# Tuning a nanobody against an HxlR-type helix-turn-helix protein

The starting design was a 114-residue nanobody (VHH), modelled against the strands, loops and a nearby helix of an HTH hxlR-type domain-containing protein from Bacillales.

Target sequence: MNPQLCRVDDALQILVGKWKPIILLHLLEEDTLRFSELKRLIPGITQKMLTNQLRDLEEEDIIERVVYPVVPPKVEYSITEYGRTLHPILDAMHAWGTNHLQRKEAKHK

Starting nanobody: QVQLVESGGGLVQVGGSLRLSCVVSGSISILLDLGWYRQAPGKRREMVADIDEDLDTRYAGSVKGRFTISRDNAKKTSYLQMNNVKPEDTGVYYCRLRGRGVYWGQGTQVTVSS

A model of the two together, with the target as the first chain:
Amino acid sequence: MNPQLCRVDDALQILVGKWKPIILLHLLEEDTLRFSELKRLIPGITQKMLTNQLRDLEEEDIIERVVYPVVPPKVEYSITEYGRTLHPILDAMHAWGTNHLQRKEAKHK
Amino acid sequence: QVQLVESGGGLVQVGGSLRLSCVVSGSISILLDLGWYRQAPGKRREMVADIDEDLDTRYAGSVKGRFTISRDNAKKTSYLQMNNVKPEDTGVYYCRLRGRGVYWGQGTQVTVSS
Repeated sequence: MNPQLCRVDDALQILVGKWKPIILLHLLEEDTLRFSELKRLIPGITQKMLTNQLRDLEEEDIIERVVYPVVPPKVEYSITEYGRTLHPILDAMHAWGTNHLQRKEAKHK
Repeated sequence: QVQLVESGGGLVQVGGSLRLSCVVSGSISILLDLGWYRQAPGKRREMVADIDEDLDTRYAGSVKGRFTISRDNAKKTSYLQMNNVKPEDTGVYYCRLRGRGVYWGQGTQVTVSS
């Protein structure tokens, strides 16, 4: 891989946010969620921050936002087929992070 | 396996009433939303009514005041009471469950005749 042509930073721009990996993992597990359900599943996230994170992911076609024309309106969020391609990447990051933490804990014993 | 089975469809005269039922069966313990959708020939499937786990309901404007959605959690069943039906209510009615995944029934035909 030529480092000057590496697109890893473009992938990181999508995944490096305090909340985006966690949002995507919940959508991968639950399939379809409402805004209030996502907020409840992610302790510490504010309504403004969740709104911004979801907008960013929608703009990149990683998630889909569906508005149903009923009264009151119903809005659902789902991961797209394109977004599901991030699943192996998130799994690898989790596995590496788990191993790294265990290594750190072994050093402090 | 999770299955949704609709019943109660059929022929009904304009201004009449019909009650649809949807029974959820299989290995599912979480039932969040139970909804009804319909599709007329040549049109997209549209939401008709929805009821969540808190019993809050939502209706399409075209059916509000005429249709009533309800649920019986002990029986894992949703009901759509259709009153004062109109020709534009004709279509295939699908039950939808949201709860650790999204599930659909096979549909039941409703035909409104004069």

Numbering runs sequentially along each chain, with no antibody scheme. All structures and binding changes here were predicted computationally, not measured.

The nanobody's framework residues Y37 and M47 lay against target Y68, with M47 also reaching V70. CDR2 followed the target's V70–P73 loop, where binder Y59 made a backbone hydrogen bond with V71. Much of the rest was ionic: binder D33 and D50 paired with target K74, binder D52 with target R34, binder R96 with target E76, and binder R98 with target E37 and E76.

Each mutant was compared with the parent sequence, meaning the best design up to that point.

## CDR3 and the target's E29–D31 stretch

As far as predicted binding went, G101Y was beneficial. The glycine had only grazed target E30 and D31, whereas the tyrosine rested against D31. Binder R100 and V102 also gained backbone hydrogen bonds with D31, so the ring may have helped seat the whole loop. G101Y joined the parent sequence.

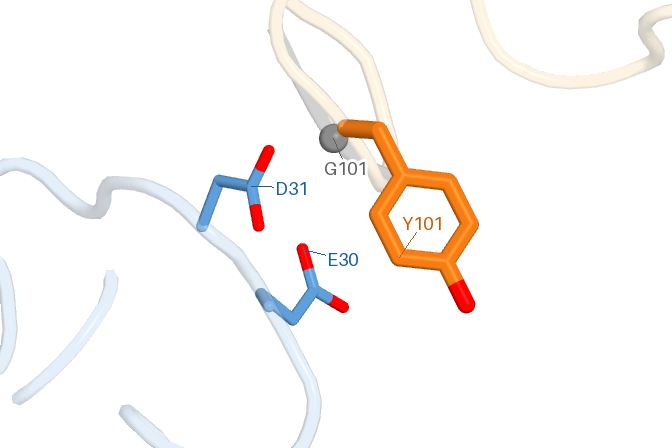
G101Y beside target E30 and D31, with the old side chain in gray, the new one in orange and target residues in blue. The close-ups each come from a single predicted structure, whose polar contacts are dashed; the text counts only contacts that most of the models share.

The modelled interaction of the R100I mutant lost a great deal of strength against the parent sequence, and no reliable docking emerged. The arginine had formed a salt bridge with target E29 and hydrogen-bonded to its backbone, besides pairing backbone to backbone with D31. An isoleucine side chain can supply neither interaction with E29, which probably explains the loss.

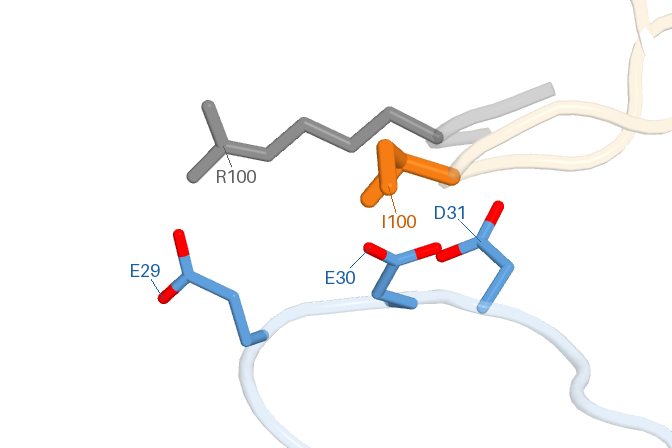
R100I laid onto the earlier design's pose, with target E29, E30 and D31.

## CDR1 and CDR2 around target R34 and K74

R58Q, compared with the parent sequence, produced about equivalent predicted binding and was not kept. Like the arginine, glutamine lay along target V70, V71, P72 and K74 and hydrogen-bonded to the P72 backbone. It added a bond to the P73 backbone and removed a positive charge near target R34, with no net benefit. This position apparently did not need a charge.

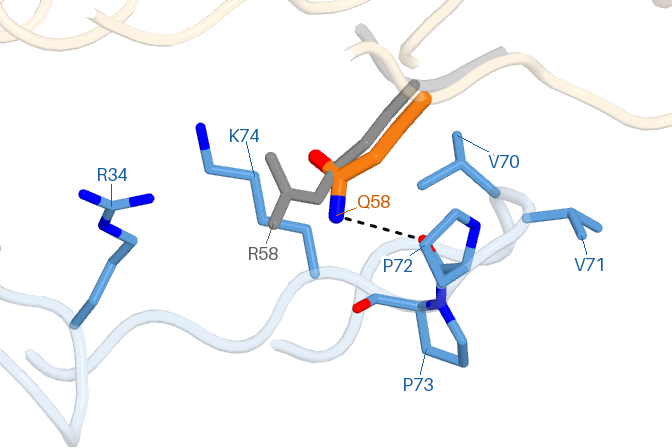
R58Q among target R34 and V70 through K74.

What D33R did to predicted binding was weaken it severely, leaving no dependable pose. The binder's aspartate had paired with target K74, despite sitting near acidic E76. Arginine might seem a match for E76, but it would trade the K74 salt bridge for repulsion, and that likely mattered more.

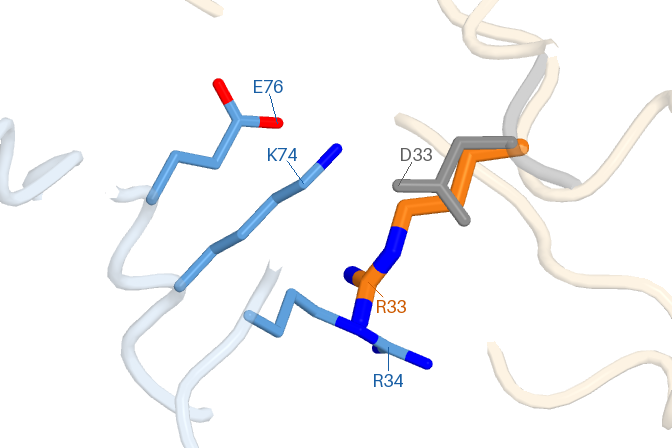
D33R overlaid on the earlier pose, near target R34, K74 and E76.

For computed binding, D52I was highly detrimental, and the nanobody could no longer be placed with confidence. The aspartate had formed a salt bridge with target R34. Putting a branched hydrocarbon there presumably deprived that arginine of a charged partner while offering nothing polar in return.

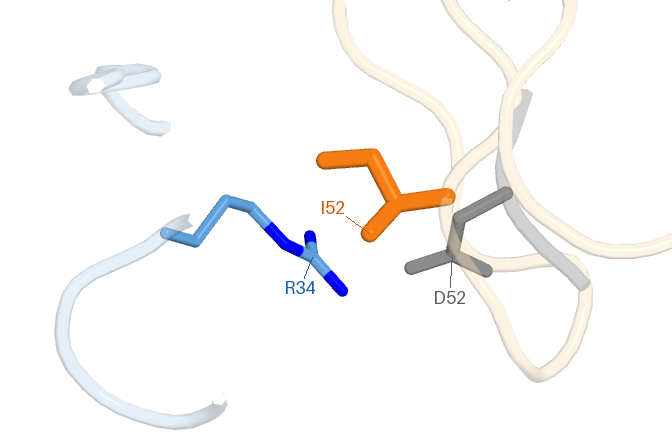
D52I superimposed on the earlier pose, with target R34.

## Position 101 opposite target D31

The Y101D mutant's predicted interaction lost much of the parent sequence's strength, with no trustworthy complex. The tyrosine had leaned on target D31, in a run of acidic residues that includes E29 and E30. Aspartate removed the ring and brought another negative charge, so repulsion is a plausible contributor.

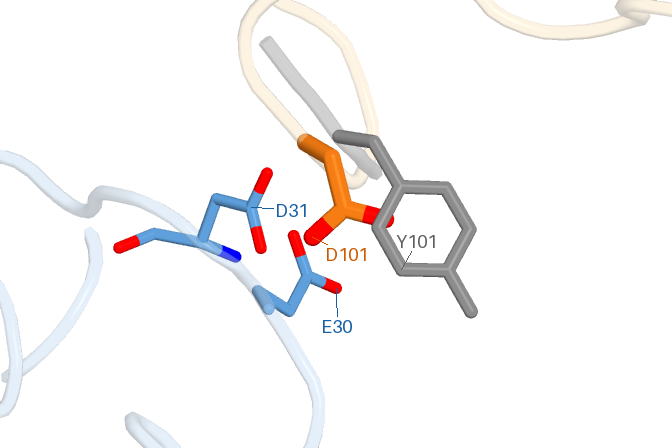
Y101D placed on the earlier pose, beside target E30 and D31.

Y101I produced far looser predicted binding than the parent sequence, again without a settled pose. Hydrophobic bulk alone evidently could not replace the tyrosine against target D31. Since even glycine had allowed docking, isoleucine's branching next to the backbone may have suited this loop poorly.

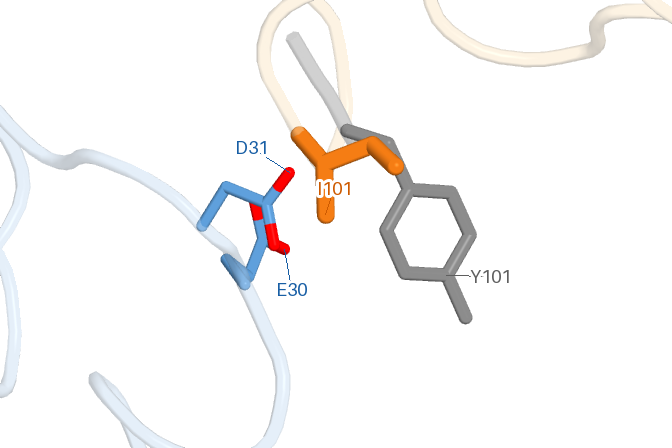
Y101I laid onto the earlier pose, with target E30 and D31.

## CDR1 between the target's charges

What D33E did to modelled binding was leave it about as it was, so the binder kept D33. The longer glutamate held the salt bridge to target K74 and added one to R34, but it now approached target E37 as well as E76. Binder D50 also lost its close fit against K74. The gains and costs may have cancelled, and together with D33R this suggested that charge mattered more than length.

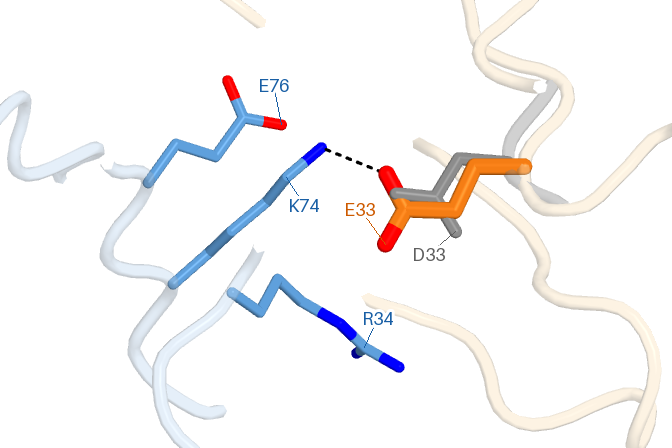
D33E with target R34, K74 and E76.

In terms of predicted binding, L32K was beneficial. The binder's leucine had merely brushed target E37, while lysine formed salt bridges with both E30 and E37. Binder E53 also no longer sat near the similarly charged E37. A long, positive side chain seemed well matched to this acidic patch, and L32K was carried forward with G101Y.

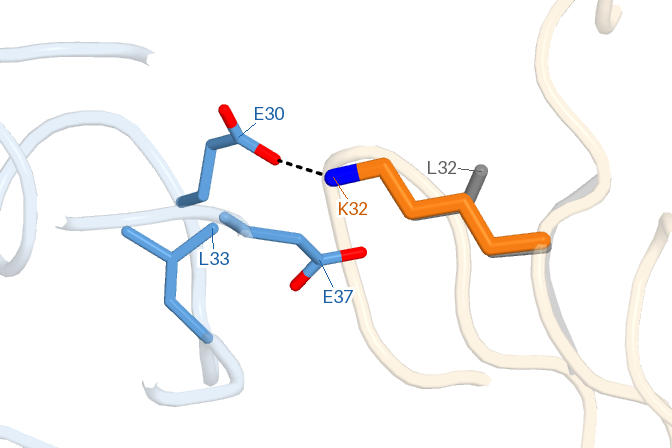
L32K alongside target E30, L33 and E37.

## CDR3 and its neighbours along the target's strands

The G99L mutant's computed interaction lost strength against the parent sequence. Glycine had only just reached target E30. Leucine pressed against D31 instead, but the nanobody docked differently. The extra contact may have come at the cost of a loop shape that glycine's small size and flexibility allowed.

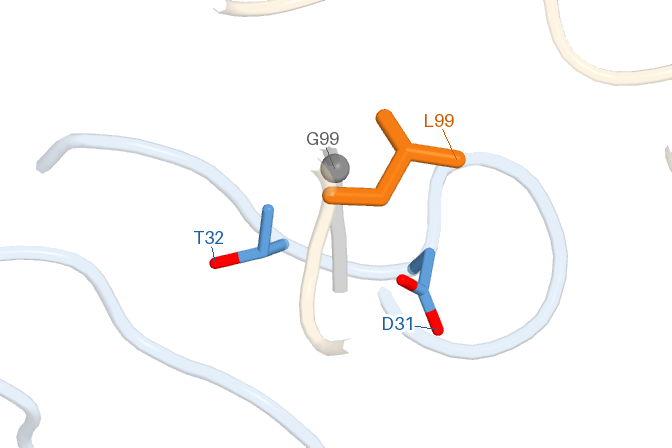
G99L with target D31 and T32, the old binder laid onto the new pose.

R96K gave roughly equivalent predicted binding to the parent sequence and was not adopted. Arginine had a salt bridge with target E76 but also sat near positive K74, whereas lysine made only glancing contact with Y68 and E76. Binder V102 lost its snug contact with target D31, and binder E53 was back near target E37. The contacts don't readily explain the tie, though retaining a positive charge may have been enough.

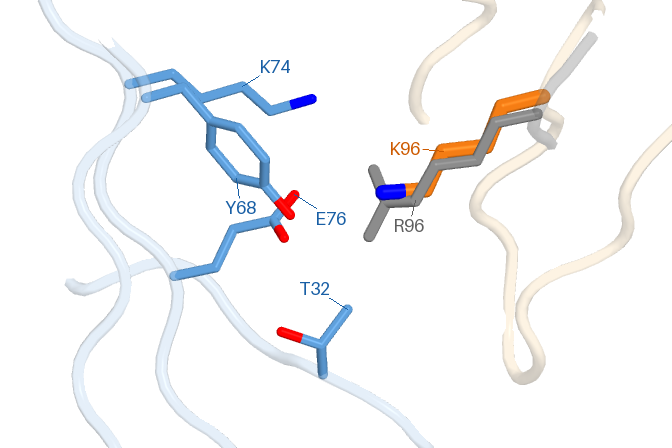
R96K near target T32, Y68, K74 and E76.

The predicted effect of D50S was to weaken binding drastically, and no credible pose remained. This CDR2 aspartate had both nestled against target K74 and formed a salt bridge with it. Serine is shorter and neutral, and binder D33, the lysine's other partner, apparently could not compensate.

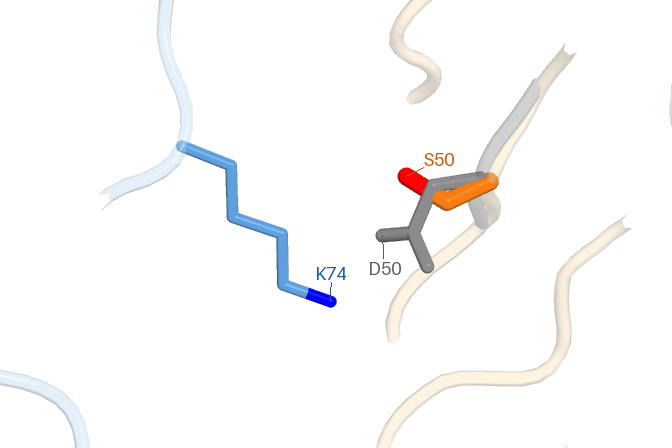
D50S overlaid on the earlier pose, next to target K74.

As far as modelled binding went, Y101S was detrimental. Serine scarcely reached target D31, where the tyrosine had rested, and binder V102 lost its close contact there too. Farther away, binder R58 lost its hydrogen bond to target P72, and binder E53 again approached target E37. Small neutral residues seemed to permit docking at 101 without giving the ring's support.

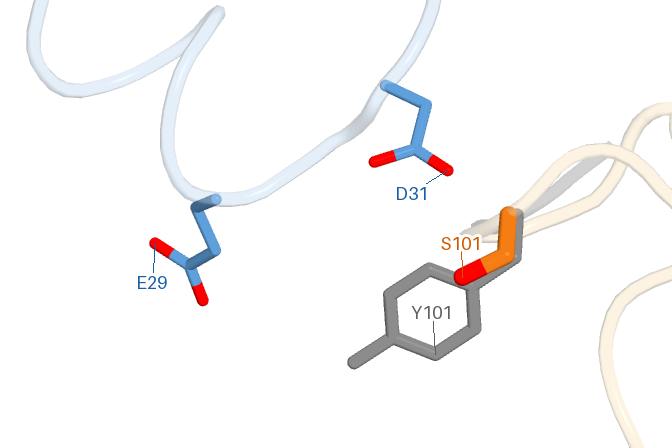
Y101S beside target E29 and D31.

The V102Y mutant's predicted interaction fell far below the parent sequence's strength. Valine had fitted against target D31 and made a backbone hydrogen bond to it. Tyrosine gave up both, lying on target T32 and hydrogen-bonding to E76. Binder R96 gained a hydrogen bond to target Y68, but R98 lost its close fit against T32 and R58 lost its bond to P72. The larger ring probably disturbed contacts worth more than those it created.

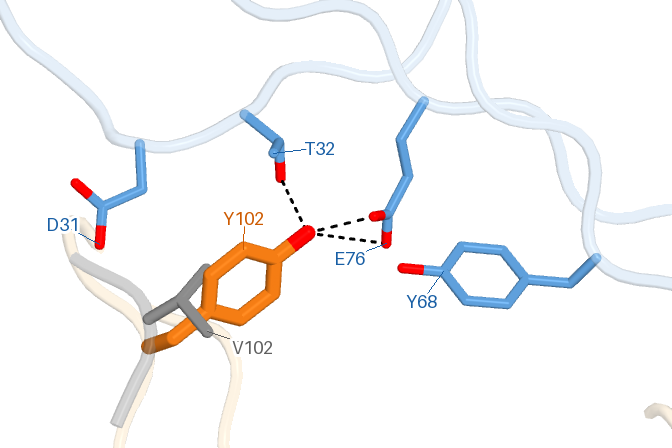
V102Y among target D31, T32, Y68 and E76.

G99R produced much looser computed binding than the parent sequence, with no convincing docking. The glycine's light contact was with target E30, so a positive charge might have looked attractive. With both leucine and arginine faring worse, the likelier reading is that this loop position needed glycine's compactness or backbone freedom.

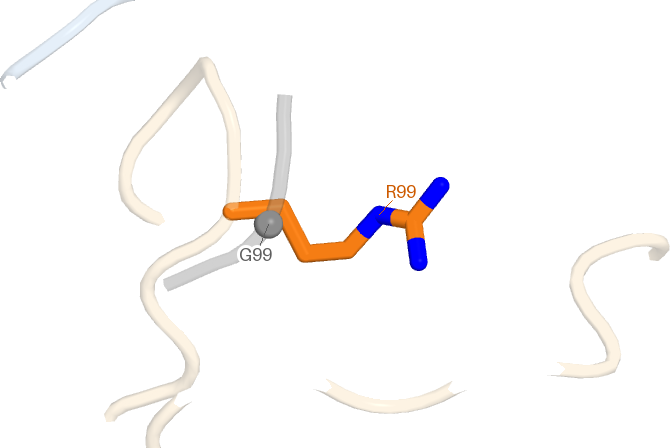
G99R laid onto the earlier design's pose, with no target residue close enough to be drawn.

## The target's V70–E76 segment

What R58W did to predicted binding was strengthen it. Tryptophan kept the arginine's contacts with target V70, P72 and K74, and lay against R34, where two positive charges had been neighbours. It gave up the V71 contact and the P72 hydrogen bond. Binder D50 fitted less closely against K74 and neared E76, while R98 lost its E76 salt bridge and R96 no longer crowded K74.

Since neutral glutamine had made little difference, the gain probably came from the broad ring, which suits proline, valine and the long side chains of arginine and lysine. R58W entered the parent sequence.

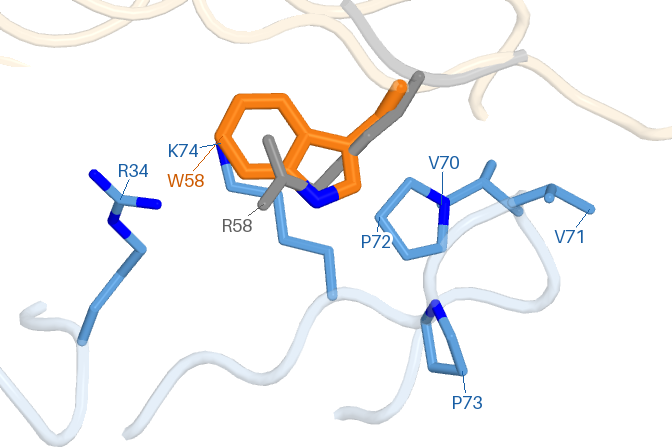
R58W with target R34 and V70 through K74.

For predicted binding, R96N was strongly detrimental. The arginine's salt bridge with target E76 disappeared, and asparagine made no lasting contact with the target. Binder Y37 came away from target Y68, and R98 lost its hydrogen bond to the T32 backbone. Salt bridges gained from binder D33 to target R34 and from R98 to E76 did not make up for this. Given that lysine was tolerated, length and positive charge appeared to matter here.

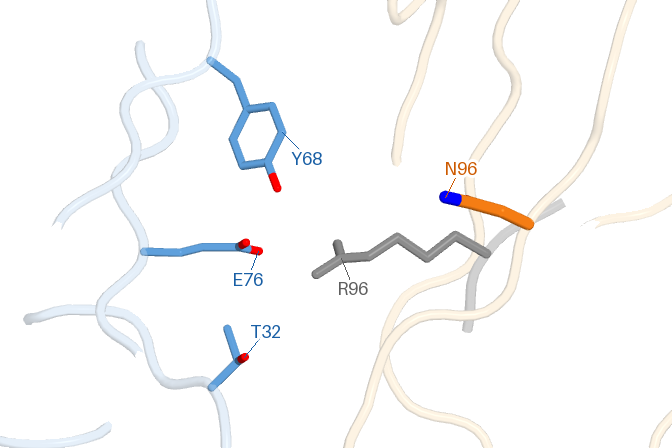
R96N near target T32, Y68 and E76.

## What this target wants from a binder

The best design was L32K+R58W+G101Y, with a confidently modelled interface and far better predicted binding than the start.

Final nanobody: QVQLVESGGGLVQVGGSLRLSCVVSGSISILKDLGWYRQAPGKRREMVADIDEDLDTWYAGSVKGRFTISRDNAKKTSYLQMNNVKPEDTGVYYCRLRGRYVYWGQGTQVTVSS

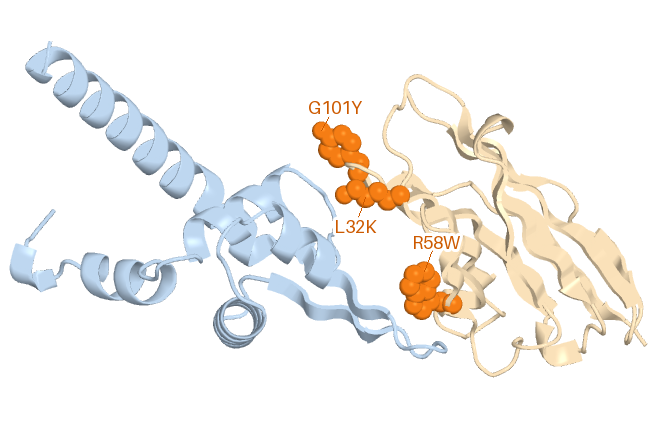
The whole final complex, with the target in pale blue, the binder in pale orange and side chains that differ from the start as orange spheres.

The predictions favored matching the target's charges locally. Its basic K74 and R34 called for acids on the binder: aspartate or glutamate at 33, and aspartate at 50 and 52. Its acidic residues called for long, positive side chains: K32 facing target E30 and E37, R100 facing E29, and arginine or lysine at 96 near E76.

Aromatic rings were favored at two binder positions, W58 against target R34, V70, P72 and K74, and Y101 against target D31. Beside that tyrosine, the models preferred glycine at 99 and a compact valine at 102. Binder Y37, M47, Y59 and R98 also contacted the target in the final complex, but were never varied.

The predictions argued against neutralizing binder positions 50, 52, 96 or 100, reversing the charge at 33, adding bulk at 99 or 102, and replacing Y101 with a small, acidic or branched residue.